An antibody Fv against an archaeal plasmid stabilization protein

The surface that the antibody covered on this archaeal plasmid stabilization protein took in the N-terminal strand, a neighboring helical face rich in charged residues, and a turn between strands nearer the C-terminus.

Target: MRYNVLISKTARRTLENLQEKDKQRIISKLKELTNNPGKRRTKMNIKKLRDTDPTLYRLRVGDFRVIYAIIGDEVKVTEIMHRGKNYRGY

Starting Fv: VH: EVKLVESGGGLVKPGGSLKLSCTASGITFEDFWMSWVRQIPEKRLEWVASIHYNSNIYYPDSVKGRFTISRDNVRNILYLQMSSLRSEDTALYYCARGKSLDYWGQGTLVTVSS VL: DIVMTQAAFSNPVTLGTSASISCRSTKSLDEIQALFSMYWYLQKPGQSPQLLIYQLDNRASGVPDRFSSSGSGTDFTLRISRVEAEDVGVYYCAQLLEDLWTFGGGTKLEIK

Co-folded model of the target and the binder:
């Protein structure tokens, strides 16, 4: 099954403000979420987050984390954040 | 696999009403965005209505106020209630699945004529 | 109101050569908007439309890699390398913006 990747306004603004190299790296990985977005595999560092409603996933892309939900044929990216301190919720 | 079957089309006079149904199988229906798209006799495609899994509903101006999309997630049926029908509503009406419209039914024909 | 414009006919192509189908929108899309907004559908003779390309450049399931798509701003292009007889049909571009769909008028691909 192929998924539509959707990006929140917050995540879009983060992506637009990244240096071009990081932006393109993240876009490339987002396109890979069109297939099997819930499964960890080679070069796709995916983790299912516990104690979230709805269920959330995290994809690591270098120093960035991509947070998303899966529903129907959609992958809904809610946040893109730098790997930093104080992100204890996920 | 996934099947979408439209029904309820027919001949109706201008100003009349008609309710279309689309029965879905092979999917977790409640998780999918669902849409109606019509094909006008000149082979143009025109989007008519969408209903999200979160119950948000969208229409183009051409049908807003005249058409109502709804869904029954228990029976896996998508509906289109059409009222105040006009000759330009004559078309083959397709039901389509998902945000990408990745599966389409065979369509049900609606003819609006005196 | 957004209008999606396509020529009604492609230039006829010889089997095994390349074809391009153009689509122009009255709404200008930046790079990221285009990634999430543009779709292509194929309707073969006597069939329902089928998804070909979603979200600018992703091929739908079962679509061969000789199909590709690109574009931004107002101009979008579907390219078909090594055209085959089964590619005959009408190609529709479509745009999904703010949960509202707009379809182009369709371009009929013809084989010499």
């Amino acid at each position: 099954m192929r998924y539509n990747v959707l990006i929140s306004k917050t995540a879009r603004r983060t992506l637009e403000n990244l240096q071009e190299k990081d932006k393109q790296r993240i876009i490339s990985k987002l396109k890979e979420l069109t297939n099997n977005p819930g499964k960890r595999r080679t070069k796709m560092n995916i983790k299912k987050l516990r104690d979230t409603d709805p269920t959330l996933y995290r994809l690591r892309v270098g120093d960035f984390r991509v947070i998303y939900a899966i529903i129907g044929d959609e992958v809904k990216v809610t946040e893109i954040m730098h790997r930093g301190k104080n992100y204890r919720g996920y | 696999e996934v099947k979408l079957v439209e029904s309820g089309g027919g001949l109706v006079k201008p100003g009349g009403s008609l309710k279309l149904s689309c029965t879905a199988s092979g999917i977790t229906f409640e998780d999918f965005w669902m849409s109606w798209v019509r094909q006008i006799p000149e082979k143009r495609l025109e989007w008519v209505a969408s209903i999200h899994y979160n119950s948000n509903i969208y229409y183009p101006d051409s049908v807003k106020g005249r058409f109502t999309i709804s869904r029954d997630n228990v029976r896996n049926i998508l509906y289109l209630q059409m009222s105040s029908l006009r000759s330009e509503d004559t078309a083959l009406y397709y039901c389509a699945r998902g945000k990408s419209l990745d599966y389409w039914g065979q369509g049900t024909l609606v003819t609006v004529s005196s | 109101d957004i209008v999606m414009t396509q020529a009604a006919f492609s230039n006829p192509v010889t089997l095994g050569t390349s074809a391009s189908i153009s689509c122009r929108s009255t709404k200008s899309l930046d790079e990221i908007q285009a990634l999430f907004s543009m779709y292509w559908y194929l309707q073969k003779p006597g069939q329902s439309p089928q998804l070909l390309i979603y979200q600018l450049d992703n091929r739908a399931s079962g679509v061969p890699d000789r199909f590709s798509s690109s574009g931004s701003g107002t101009d979008f292009t579907l390219r078909i390398s090594r055209v085959e007889a089964e590619d005959v049909g009408v190609y529709y571009c479509a745009q999904l913006l703010e949960d509202l769909w707009t379809f182009g008028g369709g371009t009929k691909l013809e084989i010499k």

Numbering is sequential along each chain. Antibody residues carry VH or VL, and all others belong to the target. VL lay across the N-terminal strand and the helical stretch from R12 to T34, while VH mainly covered I71 to K76, including the acidic pair D73 and E74. All structures and effects on binding came from computer modelling, and none was measured. Each mutant was built on the best design so far, the baseline, and compared with it.

1. The first substitution was VH S100A, in CDR-H3, where the serine formed a hydrogen bond with the target's N4. The mutant ranked worse, and the starting design remained the baseline. The model could not place the complex with confidence, so there were no new contacts to read. Alanine lacks the hydroxyl, and losing that small polar group was a plausible cause.

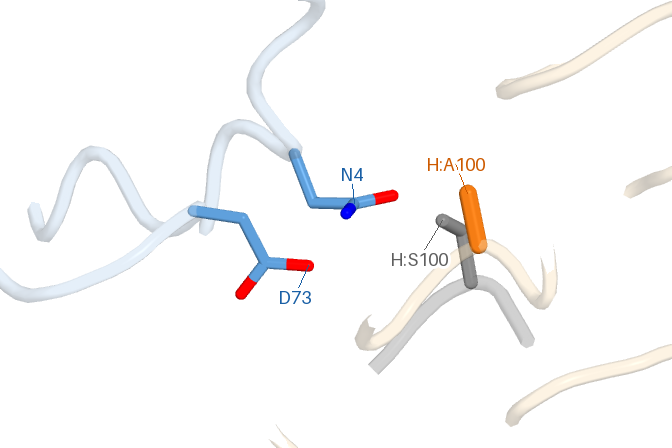
VH S100A beside target N4 and D73, with the old side chain in gray, the new one in orange and target residues in blue. Each close-up shows one of several predicted models, with close polar atoms joined by dashes; the text counts only contacts that most of the models share.

2. VL I32L changed a CDR-L1 isoleucine that rested against R12, L15 and E16 on the helical face. This was predicted to be helpful, and the mutant became the baseline. Leucine kept those neighbors and also reached I27. It branches farther from the backbone than isoleucine, which probably let the same hydrophobic volume fit better between L15 and I27.

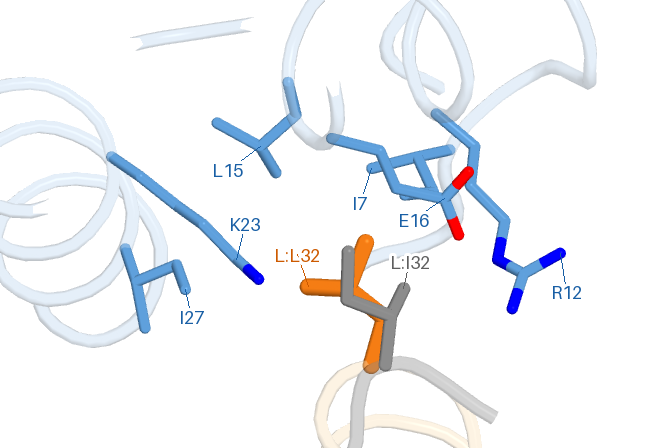
VL I32L with target I7, R12, L15, E16, K23 and I27.

3. Next door, VL E31H replaced a glutamate that made a salt bridge with K23 and a hydrogen bond with Q24, while lying close to the like-charged E20. The modelled interaction got much weaker, and the substitution was dropped. No reliable pose emerged. A mostly neutral histidine would ease repulsion from E20 but forfeit the charge pairing with K23, which seemingly mattered more.

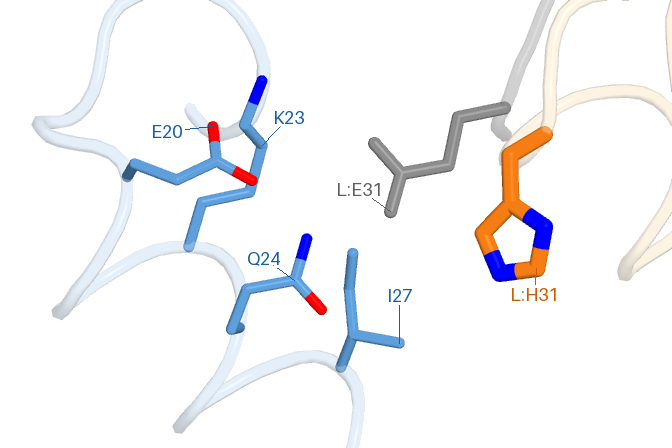
VL E31H with target E20, K23, Q24 and I27.

4. VH S100T returned to the CDR-H3 serine, which in the current baseline was hydrogen-bonded to D73. It ranked far worse and was set aside, its binding geometry uncertain. Threonine retains a hydroxyl but adds a methyl branch. Together with the alanine result, this suggested that the site needed both the hydroxyl and the compactness of serine.

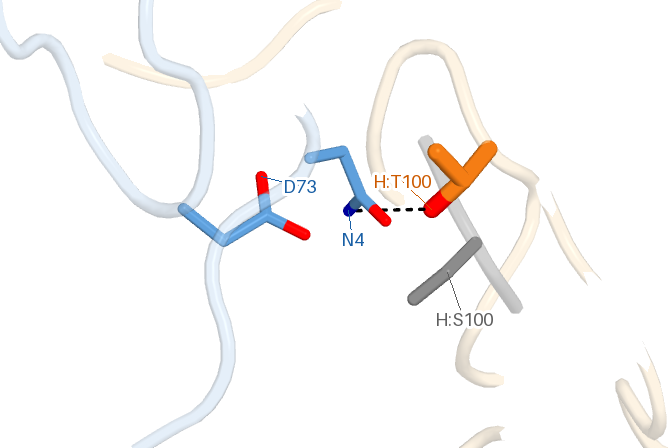
VH S100T with target N4 and D73.

5. In CDR-L2, VL Q55M altered a glutamine that lay against N4 and V5 and hydrogen-bonded to the V5 backbone. The prediction was that this did harm, so glutamine stayed. The model gave no dependable arrangement for the mutant. Methionine is similar in length but has no amide, and it may have left the strand's backbone without a polar partner.

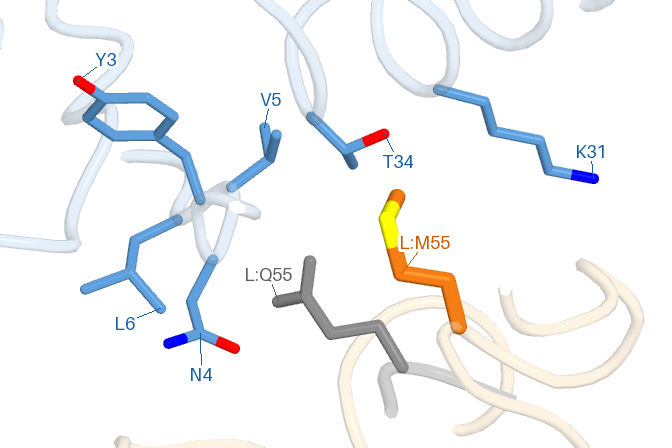
VL Q55M with target Y3, N4, V5, L6, K31 and T34.

6. VL Y54W enlarged the adjacent framework tyrosine, which contacted R2 and T34 and formed a hydrogen bond with T34. Predicted binding weakened sharply, and the baseline held. With the pose unresolved, the reason could only be inferred: tryptophan lacks the phenolic hydroxyl, and its broader ring may not have fitted between these target residues.

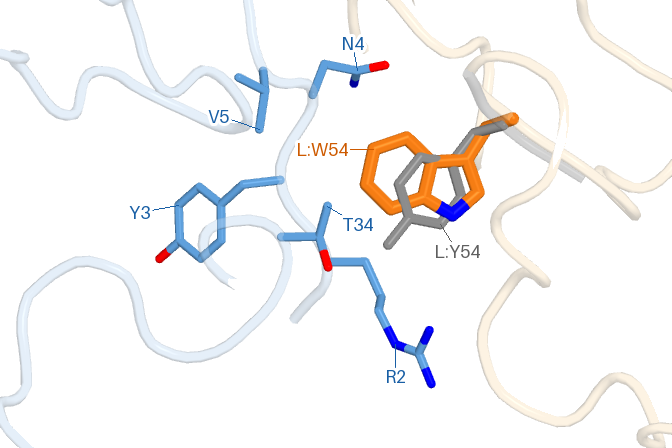
VL Y54W with target R2, Y3, N4, V5 and T34.

7. VL N58D put a negative charge on a CDR-L2 asparagine that only grazed T34. This mutant ranked worse and was not kept. It yielded no trustworthy pose, and so faint an original contact explained little. One possibility was that a second acid directly beside VL D57 disturbed the loop.

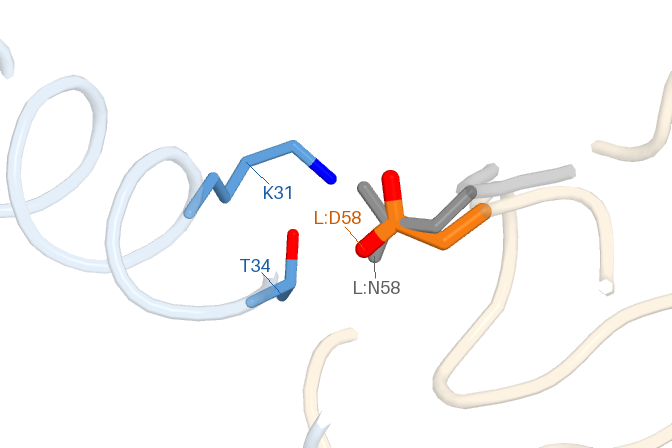
VL N58D with target K31 and T34.

8. VL E31L and VL L32I came together. The first removed the glutamate paired with K23 and Q24, and the second restored isoleucine where leucine touched R12, L15, E16 and I27. The pair was predicted to be very harmful and was discarded. The complex could not be placed reliably. Isoleucine had already ranked below leucine, and losing the K23 salt bridge probably added to the cost, though the shares could not be separated.

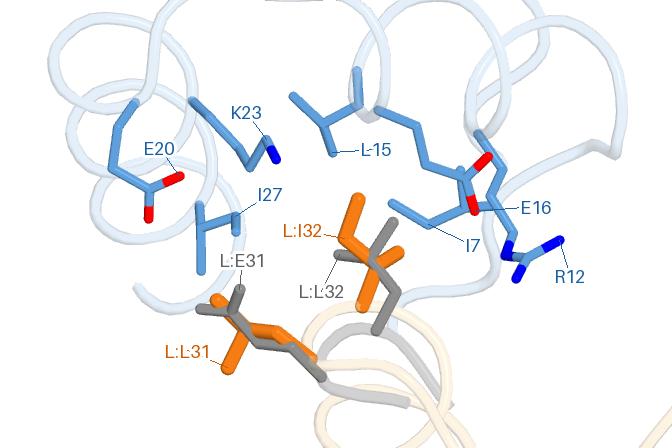
VL E31L and VL L32I with target I7, R12, L15, E16, E20, K23 and I27.

9. VL Q55L was combined with VL N58H, replacing both the glutamine bonded to the V5 backbone and the asparagine that brushed T34. The modelled interaction became far weaker, and neither substitution went forward. There was no credible pose to inspect. Leucine, like methionine, cannot hydrogen-bond through its side chain, which offered one explanation, but the histidine could also have contributed.

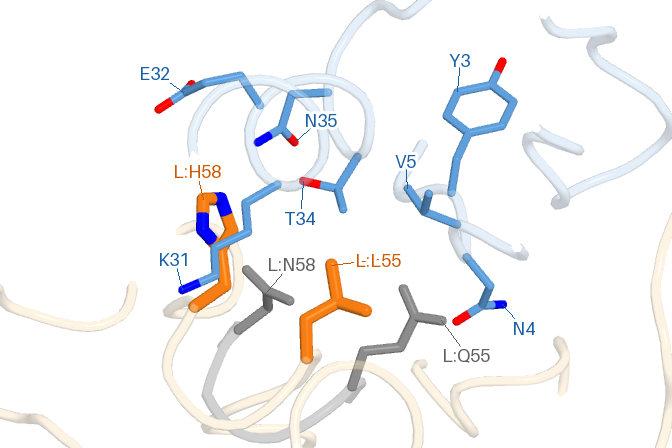
VL Q55L and VL N58H with target Y3, N4, V5, K31, E32, T34 and N35.

10. VL E31P and VL D57S each removed an acid that formed a salt bridge, the former with K23 and the latter with target K31. The mutant ranked worse, leaving the baseline in place. Its docking was uncertain. Lost charge pairing was a likely reason, and proline may also have constrained CDR-L1, but neither substitution could be blamed alone.

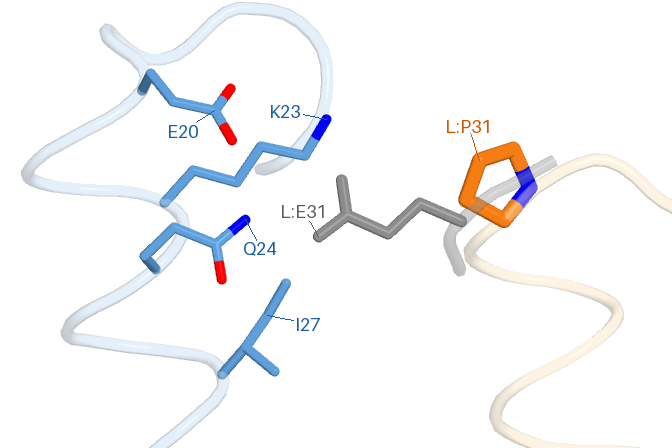
VL E31P with target E20, K23, Q24 and I27.

11. VL N58Q lengthened the asparagine that skimmed T34 by one methylene. The change was predicted to be harmless but brought no clear gain, so it was not adopted. Glutamine made contact with both K31 and T34. A neutral amide thus seemed acceptable where aspartate had not been, although the added contact did not improve the ranking.

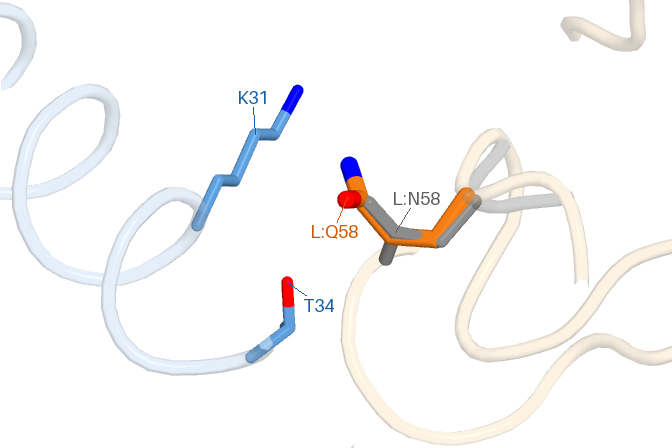
VL N58Q with target K31 and T34.

12. In CDR-H1, VH D31I replaced an aspartate that had only glancing contact with I71 and G72. The modelled interaction got stronger, and this mutant took over as the baseline. Isoleucine settled against G72. Glycine leaves its backbone exposed for a nonpolar side chain to cover, and removing an acid near the target's acidic turn may have helped as well.

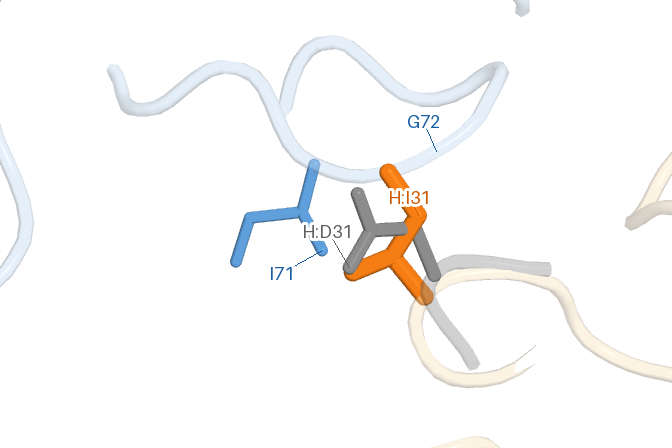
VH D31I with target I71 and G72.

13. VH G98H and VL Q55W both added bulk, one at a CDR-H3 glycine in marginal contact with D73 and the other at the glutamine beside N4 and V5. The combination ranked far worse and was rejected. The model did not settle on a pose. Either ring could have crowded the interface, and the glutamine's amide was again missing, but the individual effects stayed unknown.

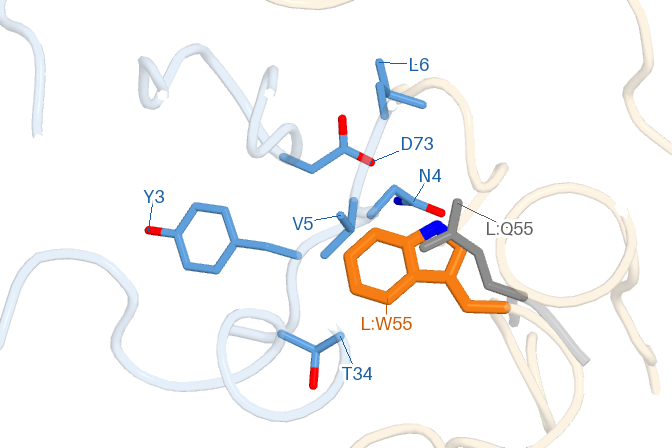
VL Q55W, laid onto the earlier design's pose, with target Y3, N4, V5, L6, T34 and D73.

14. VH K99R exchanged one basic residue for another in CDR-H3. The lysine lay against N4, L6 and E74, and made a backbone hydrogen bond to D73. Predicted binding improved, giving a new baseline. Arginine preserved all of this and added a salt bridge with E74, probably because its longer reach and broad guanidinium group met the carboxylate more easily.

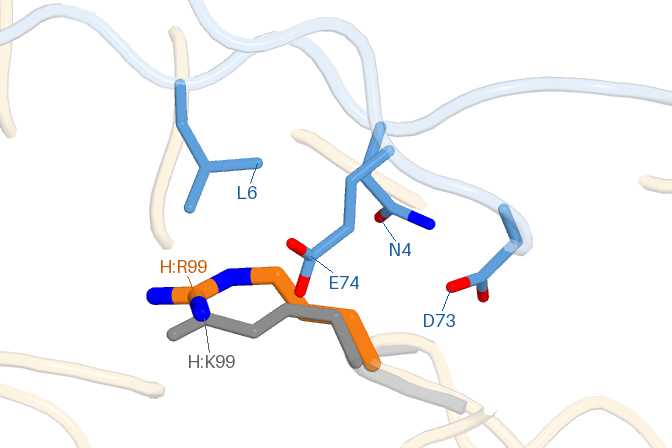
VH K99R with target N4, L6, D73 and E74.

15. VL R59K made the reverse exchange in CDR-L2, at an arginine with a backbone hydrogen bond to the target's R2. The ranking hardly moved, and arginine was retained. Lysine made the same bond, as would be expected of a contact that depended on the main chain.

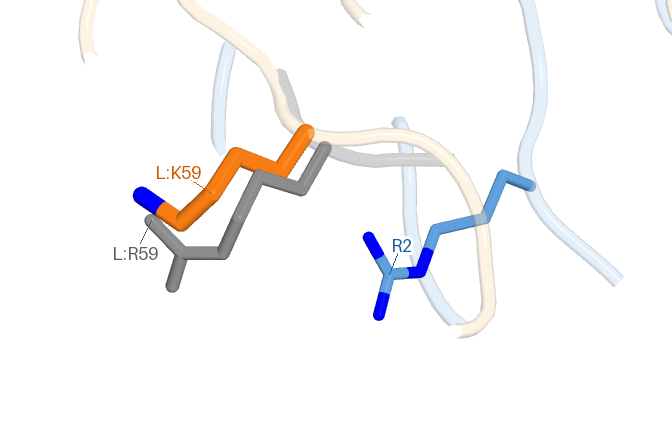
VL R59K with target R2.

16. VH W33R was paired with VL A34V. The CDR-H1 tryptophan touched E74 only lightly, and the CDR-L1 alanine had no consistent target contact. Together they were predicted to be helpful, and both entered the baseline. VH R33 formed a salt bridge with E74, while VL V34 still made no regular contact. VH R99 lost its own bridge to E74, and VH Y53 gave up its contact and hydrogen bond with E74 and leaned against K76. The new charge pair was the more obvious explanation, but it replaced another, and neither substitution was tested alone.

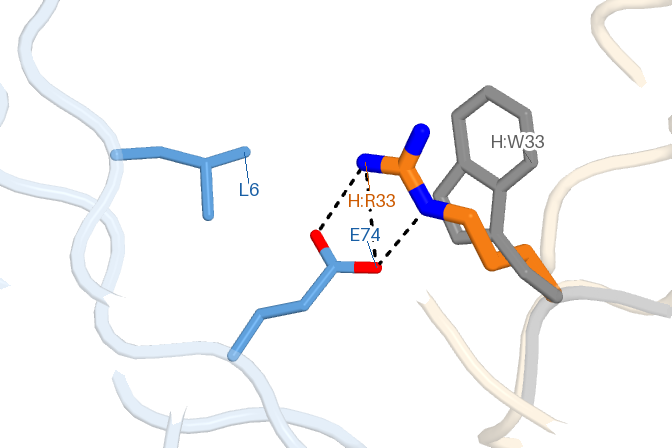
VH W33R with target L6 and E74.

17. VL L56F introduced an aromatic ring at a CDR-L2 leucine that made no lasting contact with the target. The modelled interaction was essentially unchanged, so the baseline stood. Phenylalanine did not engage the target either. Elsewhere, VL Q55 gained a backbone hydrogen bond to K31, while VH Y53 lost its packing against K76 and VH S100 its hydrogen bonds to D73. These shifts may have offset each other.

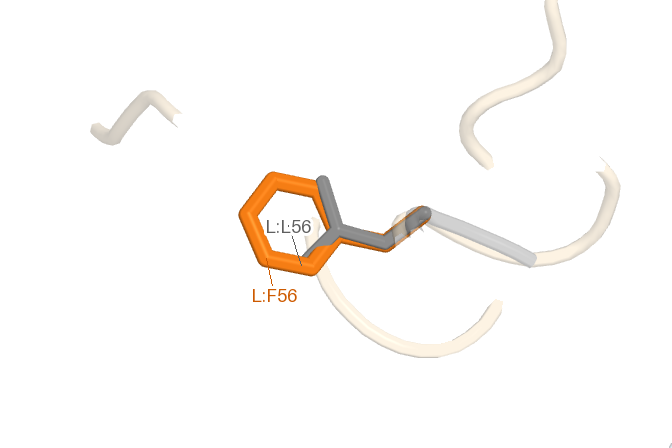
VL L56F, with no target residue near enough to be drawn.

The best design overall was mutant 16, which carried VH D31I, W33R and K99R along with VL I32L and A34V. It ranked far better than the starting Fv, and its interface was predicted with confidence.

Final Fv: VH: EVKLVESGGGLVKPGGSLKLSCTASGITFEIFRMSWVRQIPEKRLEWVASIHYNSNIYYPDSVKGRFTISRDNVRNILYLQMSSLRSEDTALYYCARGRSLDYWGQGTLVTVSS VL: DIVMTQAAFSNPVTLGTSASISCRSTKSLDELQVLFSMYWYLQKPGQSPQLLIYQLDNRASGVPDRFSSSGSGTDFTLRISRVEAEDVGVYYCAQLLEDLWTFGGGTKLEIK

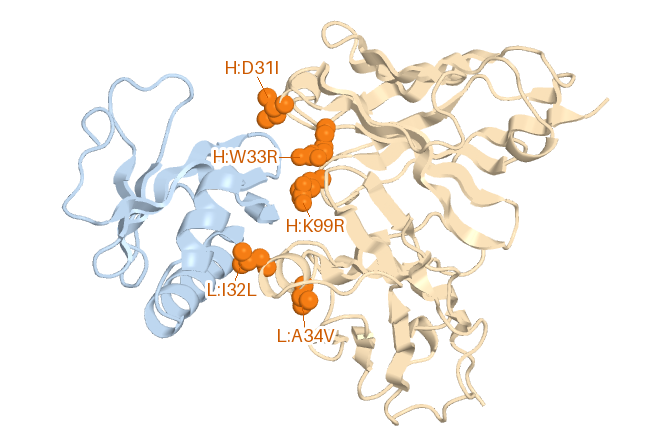
The final complex, with the target in pale blue, the Fv in pale orange and side chains that differ from the start as orange spheres.

At the target's acidic turn, the predictions favored nonpolar cover beside positive charge. VH I31 lay against I71 and G72, with a main-chain hydrogen bond to G72. Arginine was preferred at VH 99, spanning N4, L6 and E74, and the best design paired VH R33 with E74. VH 100 called for a small serine, bonded to D73. VH F32 and VH Y53 supplied aromatic contacts around the turn, though neither was varied.

On the helical face, the predictions favored leucine at VL 32, against L15 and I27, and glutamate at VL 31, facing K23 and Q24. VL D30 and VL D57 paired with R12 and K31, although their individual worth was not established. Along the N-terminal strand, the preferred residues were tyrosine at VL 54 and glutamine at VL 55, bonded to the V5 backbone. VL 56, 58 and 59 accepted modest changes without gain.

The predictions argued against removing the acid opposite K23, adding an acid at VL 58, putting nonpolar residues at VL 55, enlarging VL Y54, and either stripping the hydroxyl from VH S100 or adding a branch to it.